Biochemist: The target is a STAS domain-containing protein: MSTSSAILNVAHGKFQLAIEDDILSIVLRGEANEQSAAKYIDCVATQVNKLSHKPFGILIDTSGFRGATPGAFEVSNRYNKQLLNMPSFAGKAVVCSPSTSAIYNISVAQQQHAQQQVEQGLQKQFNDTASASQWLRQQIIERY

The starting antibody Fv, numbered sequentially along each chain, is: VH: QVQLQQSGAELVRPGTSVKISCKASGYNLTFALIGWVKQRPGHGLEWIGDIELKNLRKNYNEKFKGKATLTADTSSSTAYMQLSSLTSEDSAVYFCATEYRGNMYWGQGTTLTVSS VL: DIQMTQSSSSFSVSLGDRTTITCKASEDVYLMVAWFQQKPGNAPRLLISGADNLQTGVPSRFSGSGSGKDYTLSITSLQTEDVATYYCQQYFDPPRTFGGGTKLEIK

Co-folded model of the target and the binder:
């Protein structure tokens, strides 16, 4: 049963956020620049603040994502690396299409926090939303 | 009831080491994150580091790397902090703390006195 | 490290008055701010997490607010049991850091 949904559109339509149960679901579209990344992180932080008193997961659908400027990556990386310091953070599932899987792998190789999250079992790649959600629910249950 | 029980006060000489324990009980300890805080008389609070009991993942305040070593025994639900090469600057009250279901729980504190 | 600055080390306040304690972070901390109360001889007590989330069992006269770098703890209708030292803490970027503390005293 869905208990709430938060769908946030930036003027350029770059992302959507929704909460279902204990999962923050994110859809990324198009390219991100510093301005859109800053807005994105403000929105994400607000939603995470609502979830972080209990175990929670993050699901990111990148199938429509085409990349980000270096400045956009820097803005988002600063926030994302702090997820390791939240005891309630249970994991992050990244849904890739065939075309975005290579981008994801390069991104992980270039970002120390992402490498650490993968190594610690806190981040994992998936080909579809259903498998990603199932994995996240398991991670959340294990932290209860 | 969530409880953190710390080992008792220590009076030790400079140059030695001490190991403070923090036994956790009363909740699901598999993913417990146990943090450590230093408080000197008349000073504020300093976060030393934390350790997750399941994965033994650790984060240290850089200021305390080399001074503090965090360990844990998952089977006894006990976290440990070892302080090495003790000086008078290490005299303080040390707390352990944990977060569970949005609440924070603290040990009673362990007073360490380093005296020649 | 992110520094947390509490500009006043102490306040003298009358019973029943409102007071606020402010905390400024050296960088944005994205609402990841906690407020603690500590009385002599005791461990700190968490009052507020996430800038404005009041903890269970904490009286409603306590509240928190803020965003970006600037955060406040408000106490309305001050009671004698509120005499304590109050610390803010950021938990956004390791290491977690505390403000220097603000001691509330009764006039």
């Amino acid at each position: 049963m869905s208990t709430s949904s938060a769908i946030l559109n930036v003027a350029h339509g770059k992302f959507q956020l929704a909460i279902e149960d204990d999962i923050l679901s994110i859809v990324l579209r198009g390219e991100a620049n510093e301005q859109s990344a800053a807005k994105y992180i403000d929105c994400v932080a607000t939603q995470v603040n609502k979830l972080s008193h209990k175990p929670f997961g993050i699901l990111i659908d990148t199938s429509g994502f085409r990349g980000a400027t270096p400045g956009a990556f820097e803005v988002s990386n600063r926030y994302n690396k702090q997820l390791l310091n939240m005891p309630s953070f249970a994991g992050k599932a990244v849904v890739c299409s065939p075309s975005t899987s290579a981008i994801y792998n390069i991104s992980v190789a270039q970002q120390q926090h992402a490498q650490q999250q993968v190594e610690q079992g806190l981040q994992k790649q998936f080909n579809d939303t259903a498998s990603a959600s199932q994995w996240l629910r398991q991670q959340i249950i294990e932290r209860y | 009831q969530v409880q953190l029980q710390q080992s008792g006060a220590e009076l030790v000489r400079p140059g030695t080491s001490v190991k403070i324990s923090c036994k956790a009980s009363g909740y699901n300890l598999t993913f417990a994150l146990i943090g450590w805080v230093k408080q000197r008389p008349g000073h504020g609070l300093e976060w030393i580091g934390d350790i997750e009991l399941k994965n033994l993942r650790k984060n240290y305040n850089e200021k305390f790397k080399g001074k503090a070593t965090l360990t844990a025994d998952t089977s006894s639900s006990t976290a440990y902090m070892q302080l090495s090469s003790l000086t008078s600057e290490d005299s303080a009250v040390y707390f352990c703390a944990t977060e569970y279901r949005g609440n924070m729980y603290w040990g009673q504190g362990t007073t360490l006195t380093v005296s020649s | 490290d992110i520094q947390m600055t509490q500009s006043s080390s102490s306040f003298s306040v009358s019973l029943g008055d409102r007071t606020t304690i402010t905390c400024k972070a050296s960088e944005d901390v994205y609402l990841m701010v906690a407020w603690f109360q500590q009385k002599p001889g005791n461990a700190p007590r968490l009052l507020i997490s996430g800038a404005d989330n009041l903890q269970t069992g904490v009286p409603s006269r306590f509240s928190g607010s803020g965003s970006g770098k600037d955060y406040t703890l408000s106490i309305t209708s001050l009671q004698t049991e509120d005499v304590a030292t109050y610390y803010c803490q950021q938990y956004f970027d390791p290491p977690r850091t505390f403000g220097g503390g603000t001691k509330l005293e009764i006039k």

Structural biologist: The structures and binding outcomes here are all predictions, with no experimental measurements behind them.

Biochemist: Does the heavy-chain R57→L variant retain less affinity than the starting design?

Structural biologist: Yes, it is predicted to retain less. In CDR-H2, the arginine lies against target Q120 and hydrogen-bonds to it. Leucine's side chain cannot make that bond, a plausible cost, though the variant has no reliable pose.

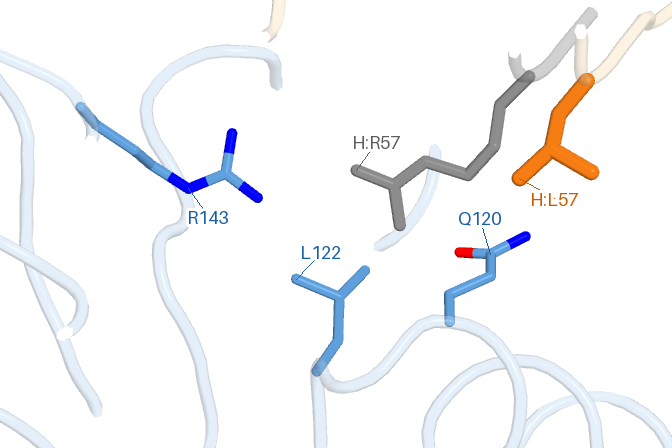
Heavy-chain R57→L near target Q120, L122 and R143, with the old side chain gray, the new one orange and target residues blue. In every panel, a dashed line is a polar contact in that particular model; the text goes by what most predictions agree on, which may be fewer bonds.

Biochemist: What affinity change is expected for heavy-chain R57→M with light-chain Y30→L?

Structural biologist: A predicted decrease. Methionine lacks arginine's hydrogen-bonding tip, while leucine removes a CDR-L1 ring that rests on target I41 and Y79. The new side chains cannot be placed with confidence, and either edit could be responsible.

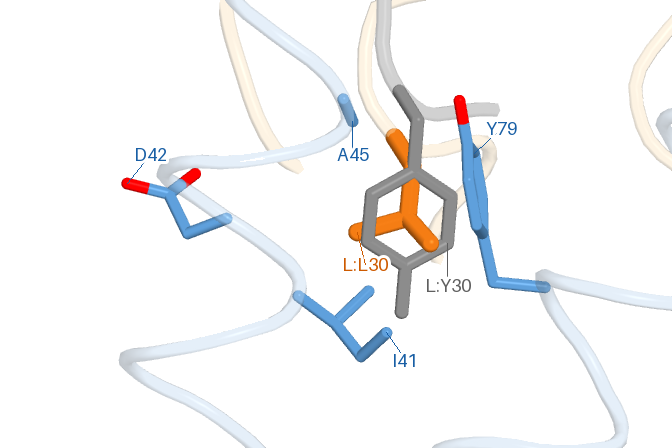
Light-chain Y30→L with target I41, D42, A45 and Y79.

Biochemist: Heavy-chain R57→S: good idea or bad idea for binding?

Structural biologist: Bad idea; predicted binding drops. The pose is uncertain, but serine is probably too short to reach target Q120. With leucine also losing, I infer that this position needs both reach and polarity, perhaps charge. The starting design remains the incumbent.

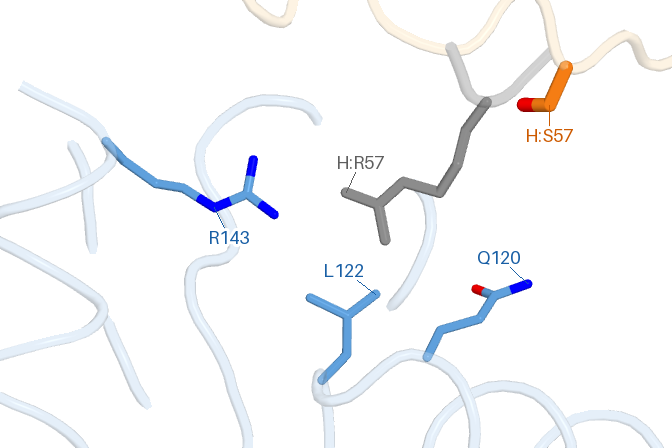
Heavy-chain R57→S with target Q120, L122 and R143.

Biochemist: What's the binding verdict on heavy-chain R101→H?

Structural biologist: Favorable: stronger predicted binding, making this the incumbent. The CDR-H3 arginine only grazes target H53 and Y144, and histidine brushes target H53 and P55. Such faint contacts don't explain the gain.

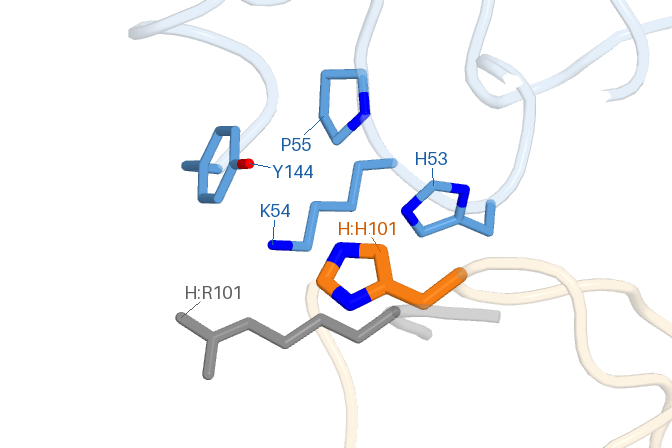
Heavy-chain R101→H beside target H53, K54, P55 and Y144.

Biochemist: Does light-chain F92→M leave less affinity than the incumbent has?

Structural biologist: Yes, far less, by prediction. The CDR-L3 phenylalanine sits against R78 and Y79 on a target helix. Flexible methionine probably cannot replace that flat aromatic face, although no dependable pose emerges. Phenylalanine stays.

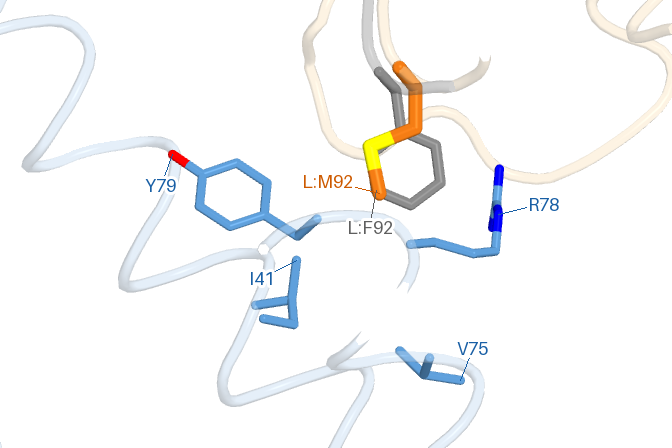
Light-chain F92→M with target I41, V75, R78 and Y79.

Biochemist: How is affinity expected to change with light-chain N53→R?

Structural biologist: A large predicted increase, so the edit carries forward. Asparagine in CDR-L2 hardly reaches target N49, whereas arginine hydrogen-bonds to that residue's backbone and leans on target H53. Its length seems to let it engage both.

Elsewhere, heavy-chain N28 and light-chain Y30 and L31 gain contact with target Y144, A45 and N49, respectively. Some contacts go, including light-chain D93's salt bridge to target R78.

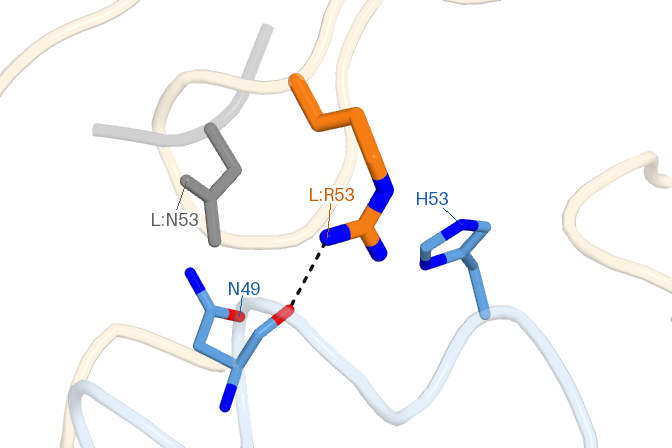
Light-chain N53→R beside target N49 and H53.

Biochemist: Is light-chain Y30→R a good or bad idea?

Structural biologist: Bad idea; modelled binding drops sharply, so tyrosine stays. Its ring covers target I41, A45 and Y79. Arginine trades that for a salt bridge with target D42, and light-chain L31 loses target N49. An ion pair apparently cannot repay the loss of this largely hydrophobic packing.

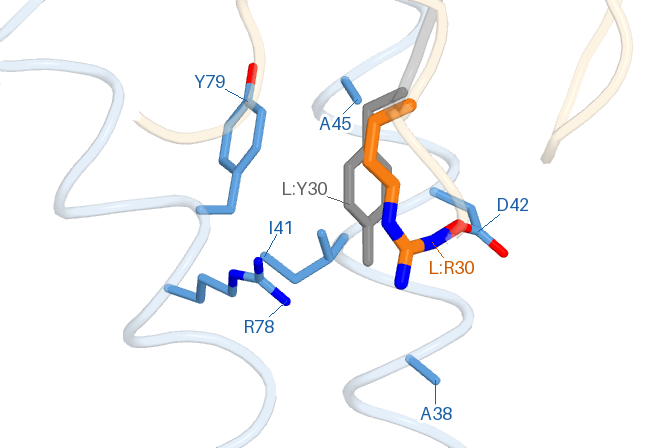
Light-chain Y30→R with target A38, I41, D42, A45, R78 and Y79.

Biochemist: What's the verdict on heavy-chain H101→F?

Structural biologist: Unfavorable: weaker computed binding. In the incumbent, histidine now rests against target Y144. Phenylalanine keeps that and adds target P55, but the backbone hydrogen bond between heavy-chain G102 and target H53 disappears, as does some light-chain packing. The larger ring may displace the loop. Histidine stays.

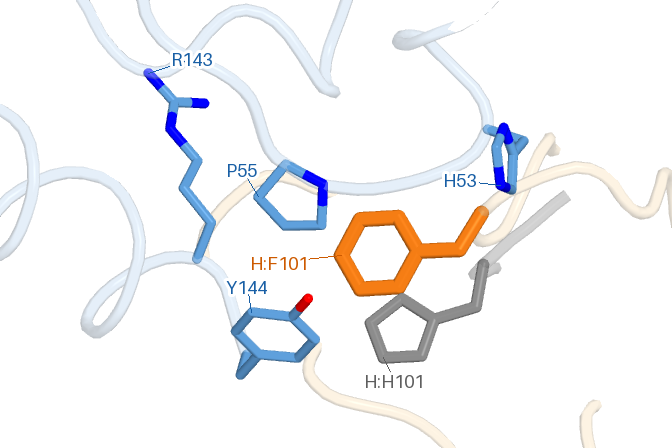
Heavy-chain H101→F with target H53, P55, R143 and Y144.

Biochemist: Does the light-chain R53→G variant hold less affinity than the incumbent?

Structural biologist: Yes, its predicted affinity is much lower, so arginine stays. Glycine has no side chain to bond with target N49 or cover target H53, and may loosen the loop. Without a trustworthy pose, that remains inference.

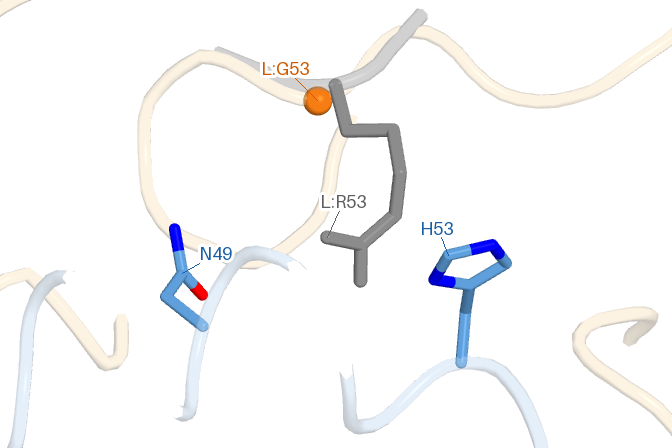
Light-chain R53→G laid onto the earlier design's pose, with target N49 and H53.

Biochemist: What's the expected affinity change for light-chain L31→V?

Structural biologist: A computed decrease, so leucine stays. Both residues touch target N49 from CDR-L1, so the contacts offer no clear explanation. The shorter valine might fit less snugly.

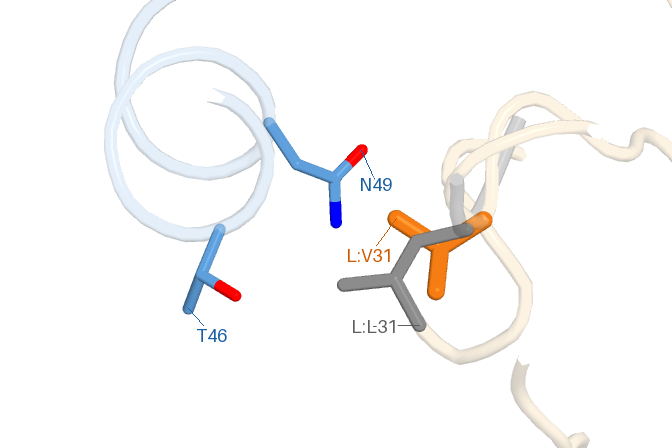
Light-chain L31→V beside target T46 and N49.

Biochemist: Heavy-chain L33→F: good idea or bad?

Structural biologist: Good idea; predicted affinity rises, giving a new incumbent. Both CDR-H1 side chains meet target P87, but aromatic faces often pair well with proline rings, which may help here. Heavy-chain N28 also gains a hydrogen bond to the backbone of target R143.

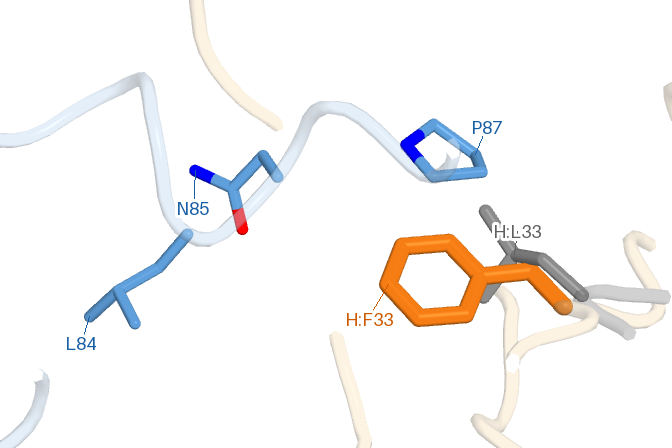
Heavy-chain L33→F with target L84, N85 and P87.

Biochemist: And the binding verdict on light-chain D93→F?

Structural biologist: Unfavorable: much weaker predicted binding, so the incumbent stands. Aspartate touches and hydrogen-bonds to target Q82. Phenylalanine instead lies against target R78 and K81, offering neither that bond nor a countercharge, probably a poor exchange on a basic surface. Light-chain Y30 also loses target Y79, among other shifts.

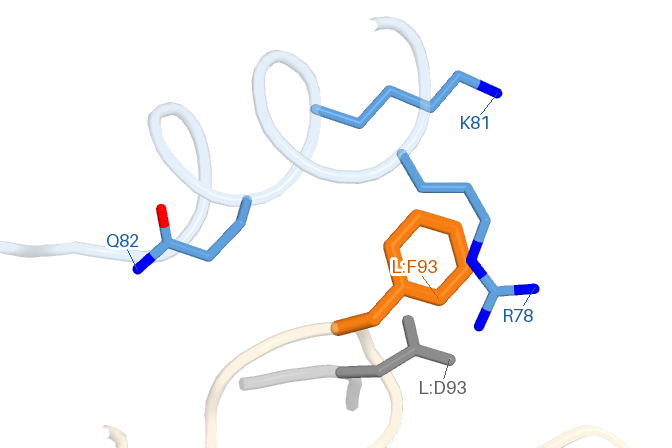
Light-chain D93→F with target R78, K81 and Q82.

Biochemist: Does combining heavy-chain Y100→K with light-chain D93→E leave less affinity?

Structural biologist: No, the variant is predicted to hold more, and both edits carry forward. The tyrosine only skims target Y144, and lysine finds no lasting contact. Glutamate stays against target Q82 but swaps the hydrogen bond for a salt bridge to target R78. Heavy-chain N59 gains a hydrogen bond to target N85, while light-chain D28 comes near the like-charged target D42. Glutamate's reach may help, but this step doesn't separate the edits.

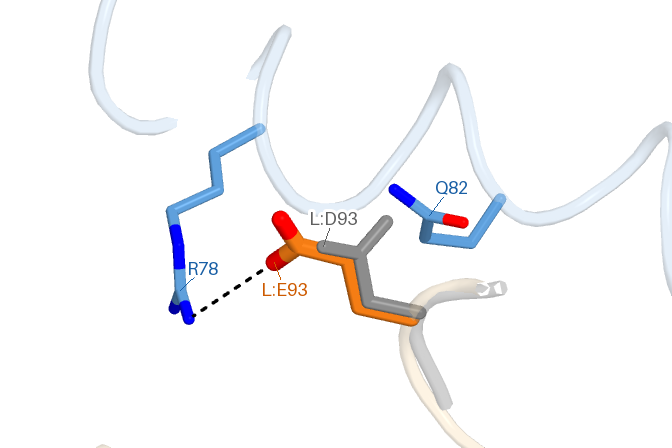
Light-chain D93→E beside target R78 and Q82.

Biochemist: What change is expected from light-chain Y30→Q together with light-chain E93→D?

Structural biologist: A large decrease in predicted affinity; neither edit is kept. Glutamine retains target A45 but loses I41 and Y79. Aspartate still forms a salt bridge with target R78 and hydrogen-bonds to Q82. I suspect the missing ring, though the edits come together and heavy-chain contacts also rearrange.

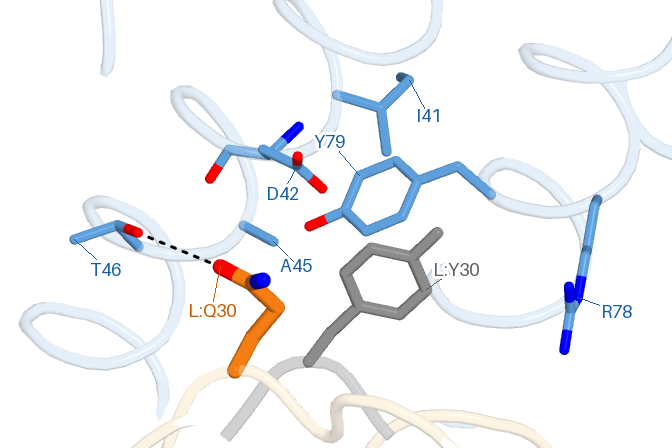
Light-chain Y30→Q with target I41, D42, A45, T46, R78 and Y79.

Biochemist: Heavy-chain R57→Y plus light-chain F92→L: good or bad for binding?

Structural biologist: Bad; computed binding falls steeply, and the incumbent stands. By now the arginine rests on target L84, hydrogen-bonding to its backbone and to target N85. Tyrosine touches target Q116 instead. Leucine keeps phenylalanine's contacts with target Y79 and Q82 but misses R78. Either loss could matter.

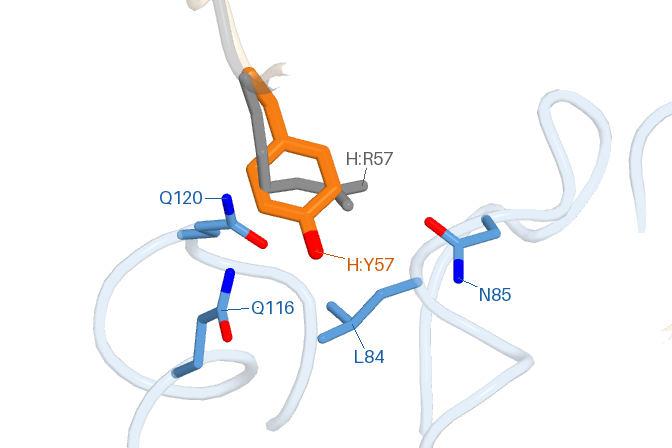
Heavy-chain R57→Y with target L84, N85, Q116 and Q120.

Biochemist: What's the verdict on heavy-chain E52→Q?

Structural biologist: Indifferent: no real change in predicted binding, so glutamate stays. It has no stable target contact, and glutamine merely brushes target Q120. Heavy-chain N55 gains a hydrogen bond to that same residue without evident benefit.

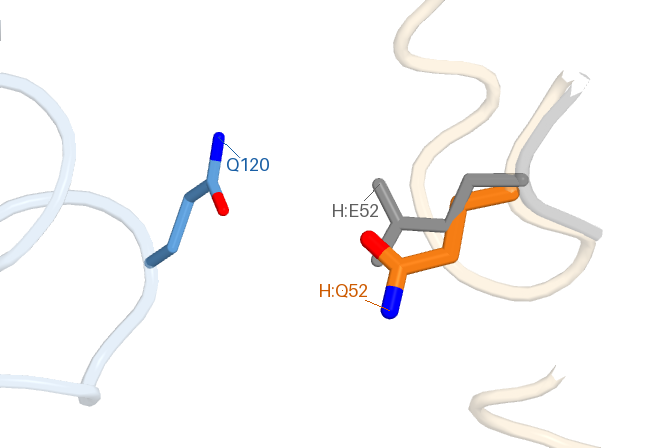
Heavy-chain E52→Q beside target Q120.

Biochemist: Which design comes out best overall?

Structural biologist: The one with heavy-chain L33→F, Y100→K and R101→H, plus light-chain N53→R and D93→E. It is predicted to bind far better than the start, with a confidently modelled interface: VH: QVQLQQSGAELVRPGTSVKISCKASGYNLTFAFIGWVKQRPGHGLEWIGDIELKNLRKNYNEKFKGKATLTADTSSSTAYMQLSSLTSEDSAVYFCATEKHGNMYWGQGTTLTVSS VL: DIQMTQSSSSFSVSLGDRTTITCKASEDVYLMVAWFQQKPGNAPRLLISGADRLQTGVPSRFSGSGSGKDYTLSITSLQTEDVATYYCQQYFEPPRTFGGGTKLEIK

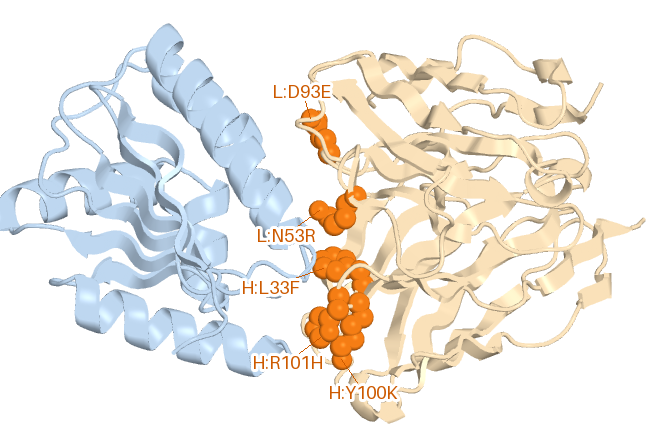
The final complex, with the target pale blue, the binder pale orange and side chains that differ from the start as orange spheres.

Biochemist: So what does this target want from a binder?

Structural biologist: On the light chain, the predictions favor aromatics at 30 and 92, covering the target's helical surface around I41, A45, R78 and Y79. They favor arginine at light-chain 53 to span target N49 and H53, leucine over valine at light-chain 31, and an acid at light-chain 93 facing target R78 and Q82.

On the heavy chain, they favor phenylalanine at 33 against target P87, arginine at 57 for hydrogen bonds to target L84 and N85, and histidine at 101 by target P55 and Y144, with heavy-chain G102's backbone bond to target H53 intact.

They argue against shortening those arginines, giving up the light-chain rings even for a salt bridge, or adding hydrophobic bulk at the cost of a hydrogen bond.